Tuning a minibinder against a Hymenobacter T9SS sorting domain protein

The target is a T9SS type A sorting domain-containing protein from Hymenobacter, possibly just one domain of it. The binder is a 67-residue minibinder. All structures and changes in binding here are predictions, and none has been measured.

Target sequence: MVSGSMSARTALATAAPTASGATKAQAELQLFPNPTTADRIELVLQTASEQPATIRLFDVTGRLMHQETVRLYSGSNQLHLVPAKTLPAGIYQLSVAEFGLSQKLVIK

Starting binder: MRRRRRRIRAERNEDGEWVVILSVEEDGRVVHEVWFPFDEFKDMTRDEAIAAALERYERRRKYYEAR

A model of the two together, with the target as the first chain:
């Protein structure tokens, strides 16, 4: 396991020549914790460069619940989202436009 | 000394609901922008929607300005 799995970092894939938003996706998105409460929406964006990021949060009907544009720095960016409107418990989609990233966010 | 400048506008979404957009600029660039969707405030006038968004922005100011 160990030796061979070290290449699991997949530096080649991190160079992002691949399809999942690869043209602009020099970033990774983590939502932690998830599920979470509406007052503890935390995300980490890892990016190679300094640039803006537009974060959108949609409910299951496609209704926009929060949109915020922030400046990212190279490396790890931890963001605490303070939703513009009250988020009832449920399933939401969080996206980051500049990187073509999208993940499900569960509010409990 | 670099100063952030706020701008506010209100638009209607596809459902006819107000969305108030508050932008913060620094050196002519938008460094932070927040959208306040007001689907629960369909009966509001534009000015009322803007005032509500400003109140929400002010209550959250330390979080937004820390960005």
């Amino acid at each position: 396991m160990v030796s061979g799995s070290m290449s699991a970092r997949t530096a080649l894939a991190t160079a992002a020549p691949t399809a999942s938003g690869a043209t602009k996706a020099q970033a990774e998105l983590q939502l932690f914790p998830n599920p979470t409460t509406a007052d503890r929406i935390e995300l980490v964006l890892q990016t190679a460069s300094e640039q803006p990021a537009t974060i959108r949060l949609f409910d299951v009907t496609g209704r926009l619940m929060h949109q915020e544009t922030v400046r990212l720095y190279s490396g790890s960016n931890q963001l605490h989202l303070v939703p513009a409107k009250t988020l009832p418990a449920g399933i939401y989609q969080l996206s980051v436009a500049e990187f073509g990233l999208s993940q499900k966010l569960v509010i409990k | 000394m670099r100063r952030r400048r706020r701008r506010i506008r209100a638009e209607r979404n596809e459902d006819g609901e107000w969305v108030v957009i508050l932008s913060v600029e620094e050196d002519g660039r938008v460094v932070h922008e927040v959208w306040f969707p007001f689907d629960e405030f369909k009966d509001m006038t534009r000015d009322e929607a803007i005032a509500a968004a400003l109140e929400r922005y002010e209550r959250r100011r330390k979080y937004y300005e820390a960005r």

The site is a target strand running from Met65 to Arg71, together with loop residues Arg63, Leu64 and Val82 to Thr86. The binder's third strand pairs with it through backbone hydrogen bonds, Glu33 to target Thr69 and Trp35 to target Gln67. Binder Glu17, Asp39 and Glu40 form salt bridges in the basic patch of Arg63 and Lys85, while the binder's helix and tail reach the loop around Val82. Each trial is compared with the parent, the best design so far, and all mutations are in the binder.

Trial 1 is p.Arg61His, which, per the model, probably impairs recognition of the target severely. Arg61 sits in a binder loop with no steady target contact, and the variant cannot be placed reliably. The swap shortens the side chain and removes most of its charge, but the contacts do not explain the loss.

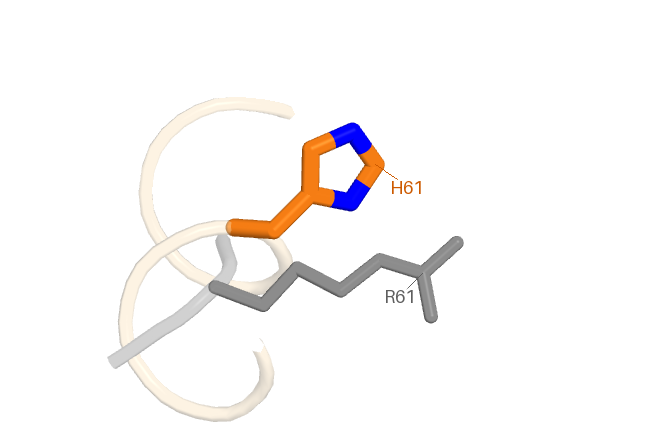
The p.Arg61His variant laid onto the parent's pose, with the old side chain gray and the new one orange; target residues, blue in these close-ups, are too distant to appear. In every panel, a dashed line is a polar contact in that particular model; the description keeps to bonds found in a majority of the models.

Trial 2 combines p.His32Gly, p.Phe36Tyr and p.Asp39Leu, and the variant is predicted to bind less strongly than the parent. In the parent, His32 hydrogen-bonds to target Glu68, Phe36 rests on target Ala84, and Asp39 pairs with target Arg63 and Lys85. No dependable pose emerges. Glycine removes a side chain and favors strands poorly, and leucine cannot form salt bridges, so either could be responsible.

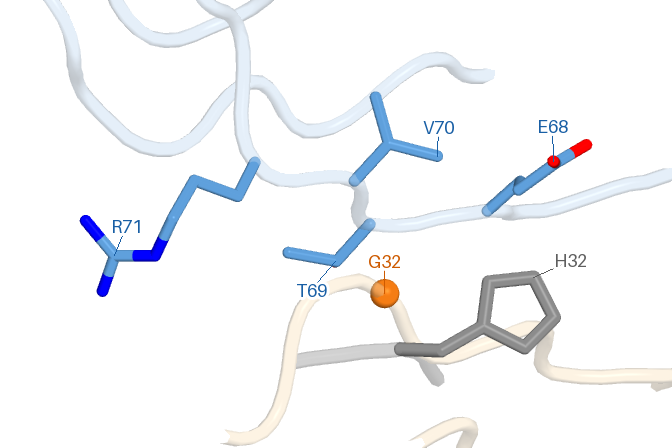
The p.His32Gly mutation with target Glu68, Thr69, Val70 and Arg71.

Trial 3 puts p.Asp15Glu, p.Glu26Ala, p.Arg60Glu and p.Arg67Tyr in the binder, greatly weakening predicted binding. Asp15 only grazes the target and Glu26 has no steady contact. Arg60, however, hydrogen-bonds to the backbone of target Pro83, and Arg67 forms a salt bridge with target Glu68. The variant has no trustworthy pose, and losing these arginines together is a plausible cause.

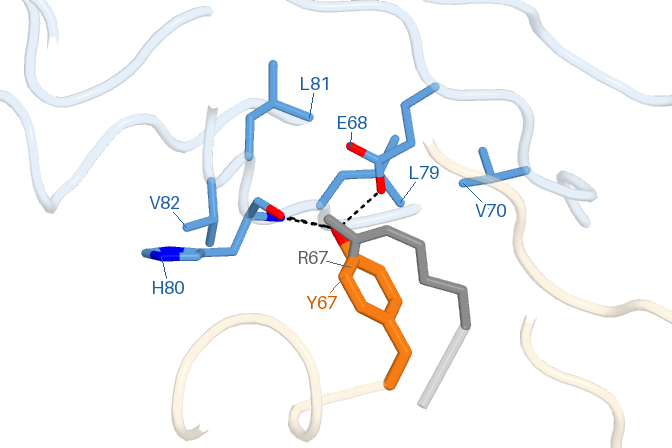
The p.Arg67Tyr mutation with target Glu68, Val70 and Leu79 to Val82.

In trial 4, the predicted binding call for p.Asp15Tyr, p.Pro37Phe and p.Arg60Val is a gain. Tyr15 lies against target Arg63, which aspartate hardly reached. Pro37 touched target Met65 and Lys85; Phe37 also reaches Leu64 and His66 and makes a backbone hydrogen bond with Lys85. Val60 gives up the bond to Pro83 but stays against Val82, a natural nonpolar partner. Binder Glu17 gains a salt bridge to Lys85, while Arg67 loses its bridge to Glu68. Broader packing probably helps, though no mutation can take sole credit. This variant becomes the parent.

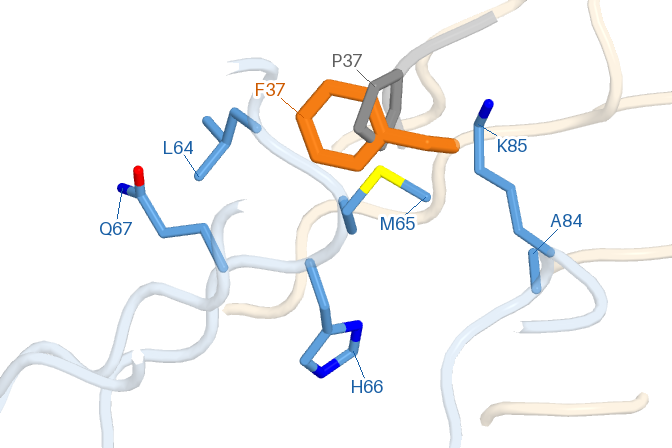
The p.Pro37Phe mutation with target Leu64 to Gln67, Ala84 and Lys85.

Trial 5 brings p.Val34Ile, p.Arg56Tyr and p.Arg59Tyr, which the model suggests impair recognition. Ile34 touches target Glu68 just as valine did. On the helix, Tyr56 stays against target Ala84 but moves its hydrogen bond from that residue's backbone to Pro83's, and Tyr59 loses a marginal touch on Val82. These modest changes do not clearly account for the result.

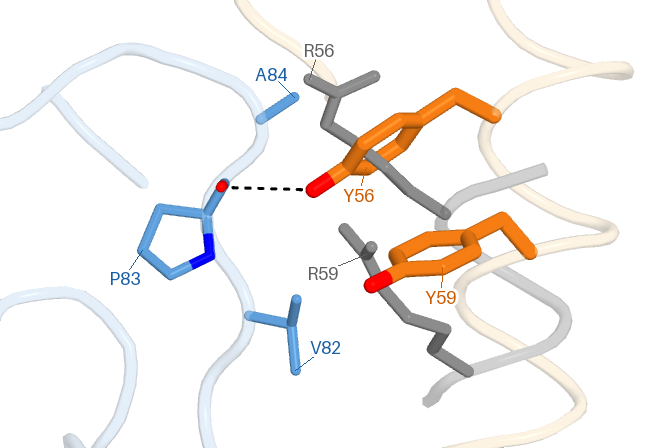
The p.Arg56Tyr and p.Arg59Tyr mutations with target Val82, Pro83 and Ala84.

Trial 6 assesses p.Tyr15Gln, p.Glu33Asn and p.Trp35Gln, and the variant is expected to bind far less strongly than the parent. Its placement is uncertain. The mutations remove the aromatic rings lying against target Arg63 and Gln67 and alter both residues that pair with Thr69 and Gln67. Backbone bonds need no particular side chain, but asparagine is a poor strand former and may loosen the pairing.

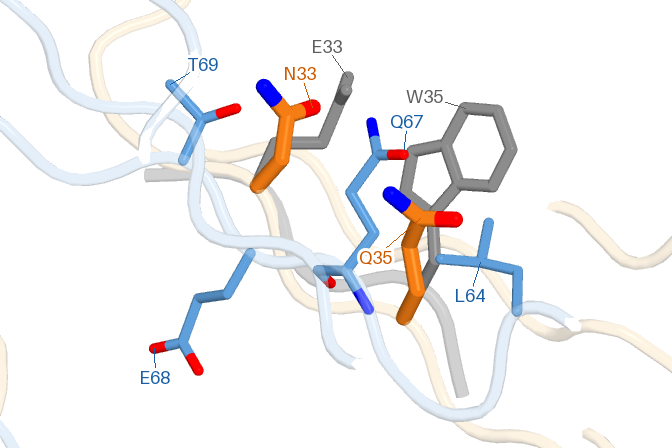
The p.Trp35Gln and p.Glu33Asn mutations laid onto the parent's pose, with target Leu64, Gln67, Glu68 and Thr69.

Trial 7 places p.Phe37Thr alone in the binder, and modelled binding weakens sharply. Phe37 spanned target Leu64, Met65, His66 and Lys85, whereas Thr37 only brushes Leu64. The pose shifts and binder Glu17 loses its bridge to Lys85. Threonine suits strands, but it seems too small and polar to fill this spot.

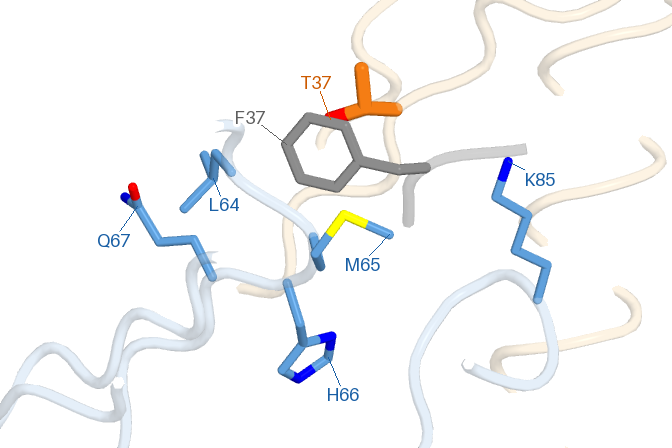
The p.Phe37Thr mutation with target Leu64 to Gln67 and Lys85.

In trial 8, the computed call for p.Ile8Val, p.Tyr15Asp, p.Thr45Ser and p.Tyr63Glu is a large loss. Positions 8 and 45 have no steady target contact before or after. Asp15 lets go of target Arg63, and binder Glu63 scarcely reaches His80, where tyrosine lay against both Leu79 and His80. Target Lys85 also loses its links to binder Glu17 and Phe37. The grip on the basic patch appears to slacken, but the cause is not isolated.

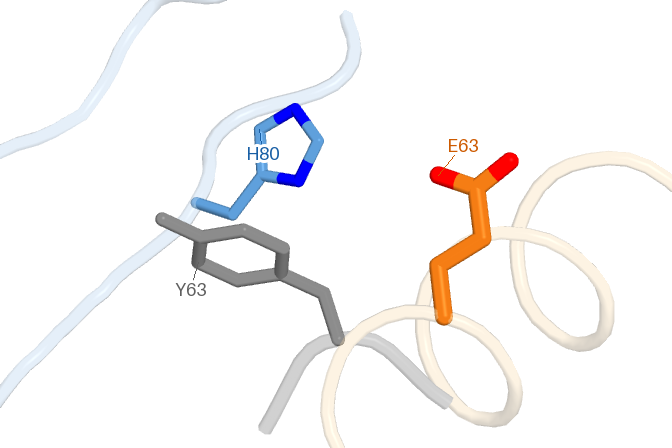
The p.Tyr63Glu mutation near target His80, with the old binder laid onto the new pose.

Trial 9 tries p.Glu17Gln, p.Val31Thr, p.Phe38Ala and p.Glu40Met, and per the model recognition probably suffers badly. No reliable pose is found. Val31 was peripheral, but Glu17 bridged target Arg63 and Lys85, Glu40 bridged Arg63, and Phe38 covered Ala84. Removing acids that face a basic patch, along with a neighboring ring, is likely to be costly.

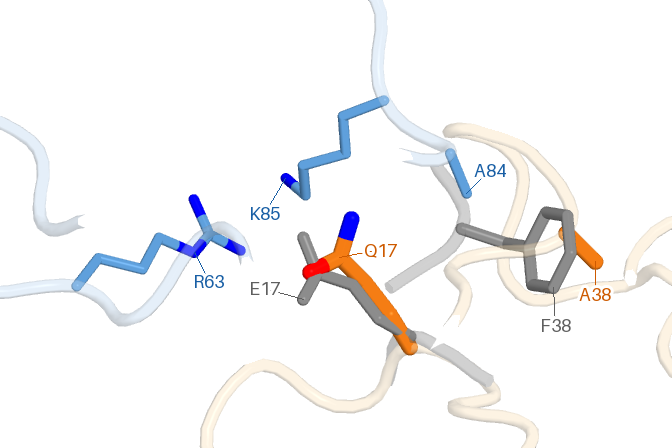
The p.Glu17Gln and p.Phe38Ala mutations laid onto the parent's pose, with target Arg63, Ala84 and Lys85.

Trial 10 assesses p.Glu17Phe by itself, and the variant is predicted to bind much less strongly than the parent. Glutamate on the binder's second strand paired with target Arg63 and Lys85, and with phenylalanine the complex cannot be placed with confidence. As a single change, this suggests that the negative charge matters, although the ring's bulk may also interfere.

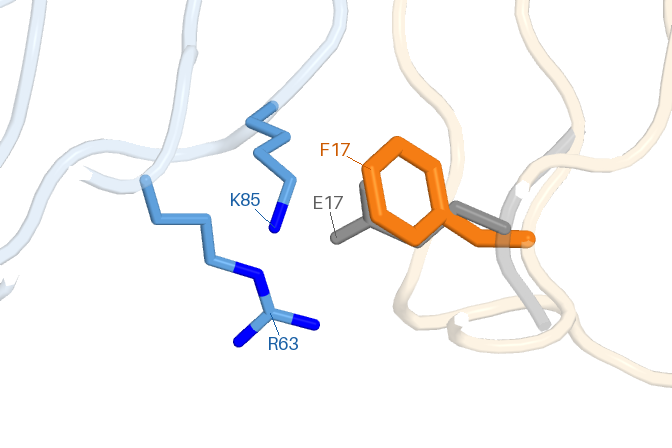
The p.Glu17Phe mutation laid onto the parent's pose, with target Arg63 and Lys85.

Trial 11 introduces p.Tyr15Asp, p.Glu17Ser, p.Glu40Lys and p.Arg56Tyr, which greatly weaken computed binding. The parent used Tyr15, Glu17 and Glu40 to hold target Arg63, and Arg56 to hold Ala84. The variant finds no convincing pose. Serine removes an acid and lysine reverses another, which would be expected to work against a positively charged patch.

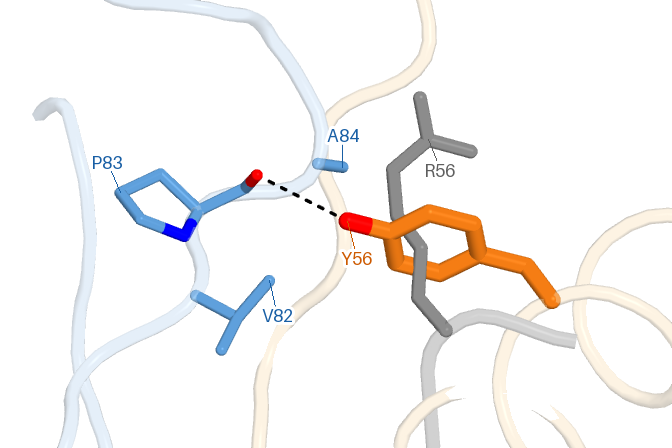
The p.Arg56Tyr mutation with target Val82, Pro83 and Ala84.

In trial 12, the predicted call for p.Glu17Ile, p.Val34Ile, p.Phe38Tyr and p.Tyr64Arg is a loss. Ile34 adds contact with target His66, Tyr38 adds a hydrogen bond to the Ala84 backbone, and binder Arg64 trades contact with Leu79 for a salt bridge to Glu68 and a bond to the His80 backbone. But Ile17 has no steady contact, and Phe37 loses its backbone bond to Lys85. The additions apparently fail to repay what is lost at the basic patch.

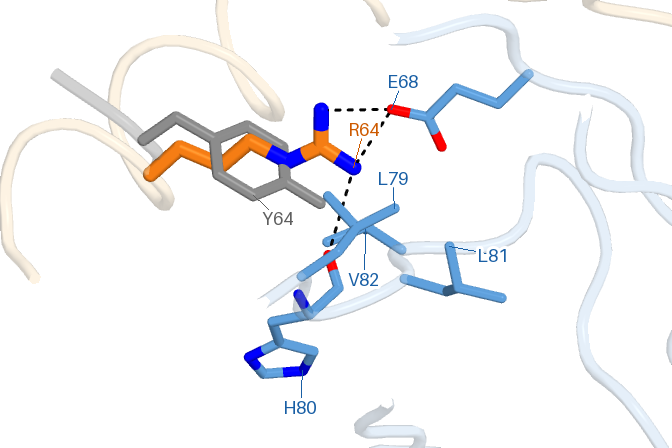
The p.Tyr64Arg mutation with target Glu68 and Leu79 to Val82, with the old binder laid onto the new pose.

Trial 13 is p.Phe37Leu, and the model indicates that it probably impairs recognition. Leu37 keeps target Met65 and His66 but loses Leu64 and Lys85, including the backbone bond, and the bridge from binder Glu17 to Lys85 goes too. The drop is milder than with threonine, suggesting that nonpolar bulk helps but that shape also counts.

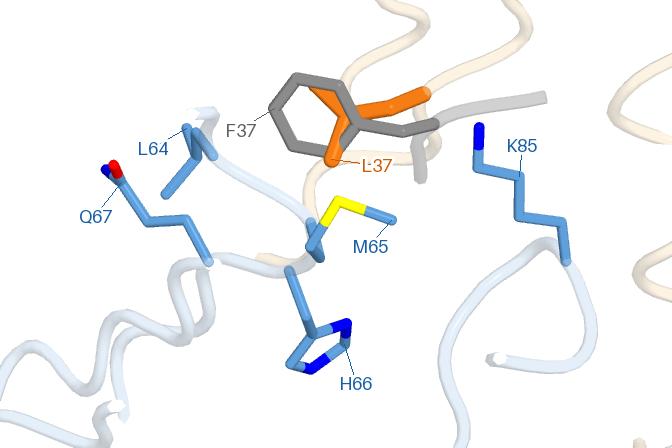
The p.Phe37Leu mutation with target Leu64 to Gln67 and Lys85.

Trial 14 assesses p.Arg56Met, and the variant is predicted to bind more strongly than the parent. Arg56 touched target Ala84 and hydrogen-bonded to its backbone; Met56 instead settles against Val82. A flexible, uncharged side chain may suit this nonpolar stretch better, even at the price of a hydrogen bond. This variant is the new parent.

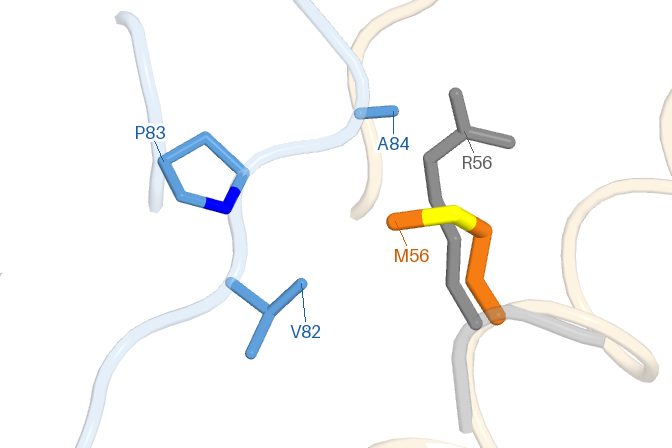
The p.Arg56Met mutation with target Val82, Pro83 and Ala84.

Trial 15 adds p.Tyr15Asp, p.Leu22Ile, p.Phe38Ser and p.Arg67Asp to the binder, and predicted binding falls steeply. Asp15 loses target Arg63, Ser38 only skims the Ala84 that phenylalanine covered, and Asp67 loses Gln78. Position 22 has no steady contact either way. Binder Met56 leaves Val82 and Glu17 leaves Lys85. New contacts, including a backbone bond from binder Val31 to target Arg71, do not seem to compensate.

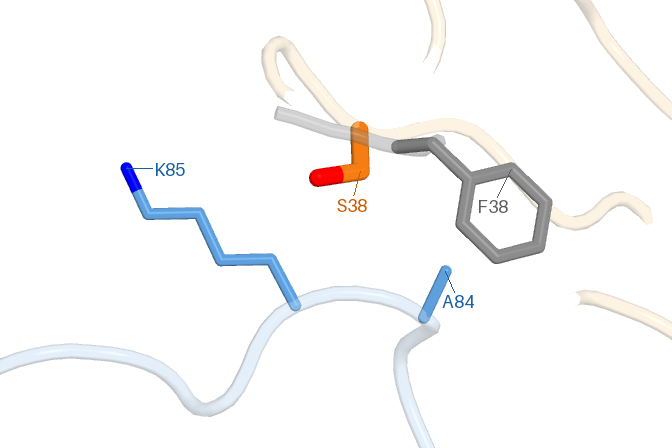
The p.Phe38Ser mutation with target Ala84 and Lys85.

In trial 16, the modelled call for p.Val30Leu, p.Phe37Ile, p.Arg61His and p.Tyr63Glu is a gain. Ile37 gives up target His66 but keeps Leu64 and Met65 and restores the backbone bond with Lys85, which the current parent lacked. Binder Asp39 also gains a salt bridge to Lys85. Leu30 and His61, at positions previously out of contact, merely graze the target, while Glu63 loses His80 and binder Tyr64 loses Leu79 and His80. Isoleucine's branched, nonpolar shape may seat the strand well, but it was never tried alone. Both p.Arg61His and p.Tyr63Glu appeared in earlier large losses, so their effects seem to depend on context. All four mutations are kept.

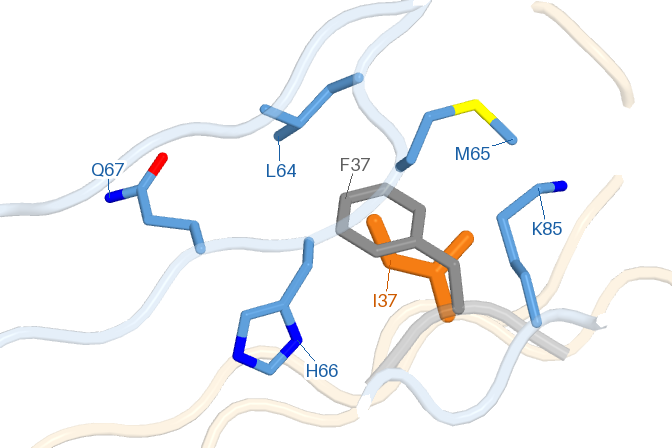
The p.Phe37Ile mutation with target Leu64 to Gln67 and Lys85.

That variant is the best overall, with a confidently modelled interface and much better predicted binding than the start. It carries p.Asp15Tyr, p.Val30Leu, p.Pro37Ile, p.Arg56Met, p.Arg60Val, p.Arg61His and p.Tyr63Glu.

Final binder: MRRRRRRIRAERNEYGEWVVILSVEEDGRLVHEVWFIFDEFKDMTRDEAIAAALEMYERVHKEYEAR

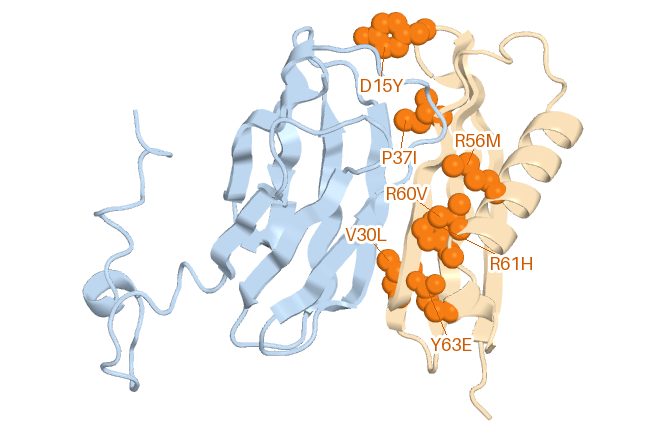
The whole final complex, with the target pale blue, the binder pale orange and side chains that differ from the start as orange spheres.

For this target, the predictions favor a binder strand that pairs with Gln67 and Thr69, here through Trp35 and Glu33, with His32 hydrogen-bonding to target Glu68. Binder position 37 does best with a sizable nonpolar side chain, phenylalanine or isoleucine, against target Leu64 and Met65. Target Arg63 and Lys85 call for acids, above all Glu17 and also Asp39, with Tyr15 lying alongside Arg63. Target Val82 and Ala84 suit nonpolar cover from binder Phe36, Phe38, Met56 and Val60.

The predictions argue against replacing Glu17 or putting threonine or leucine at 37. Less certainly, since these changes came in groups, they also disfavor losing the rings at 15, 35 and 38 or placing tyrosine at 56. Contacts from the binder's tail look more dispensable than the strand pairing and the hold on the basic patch.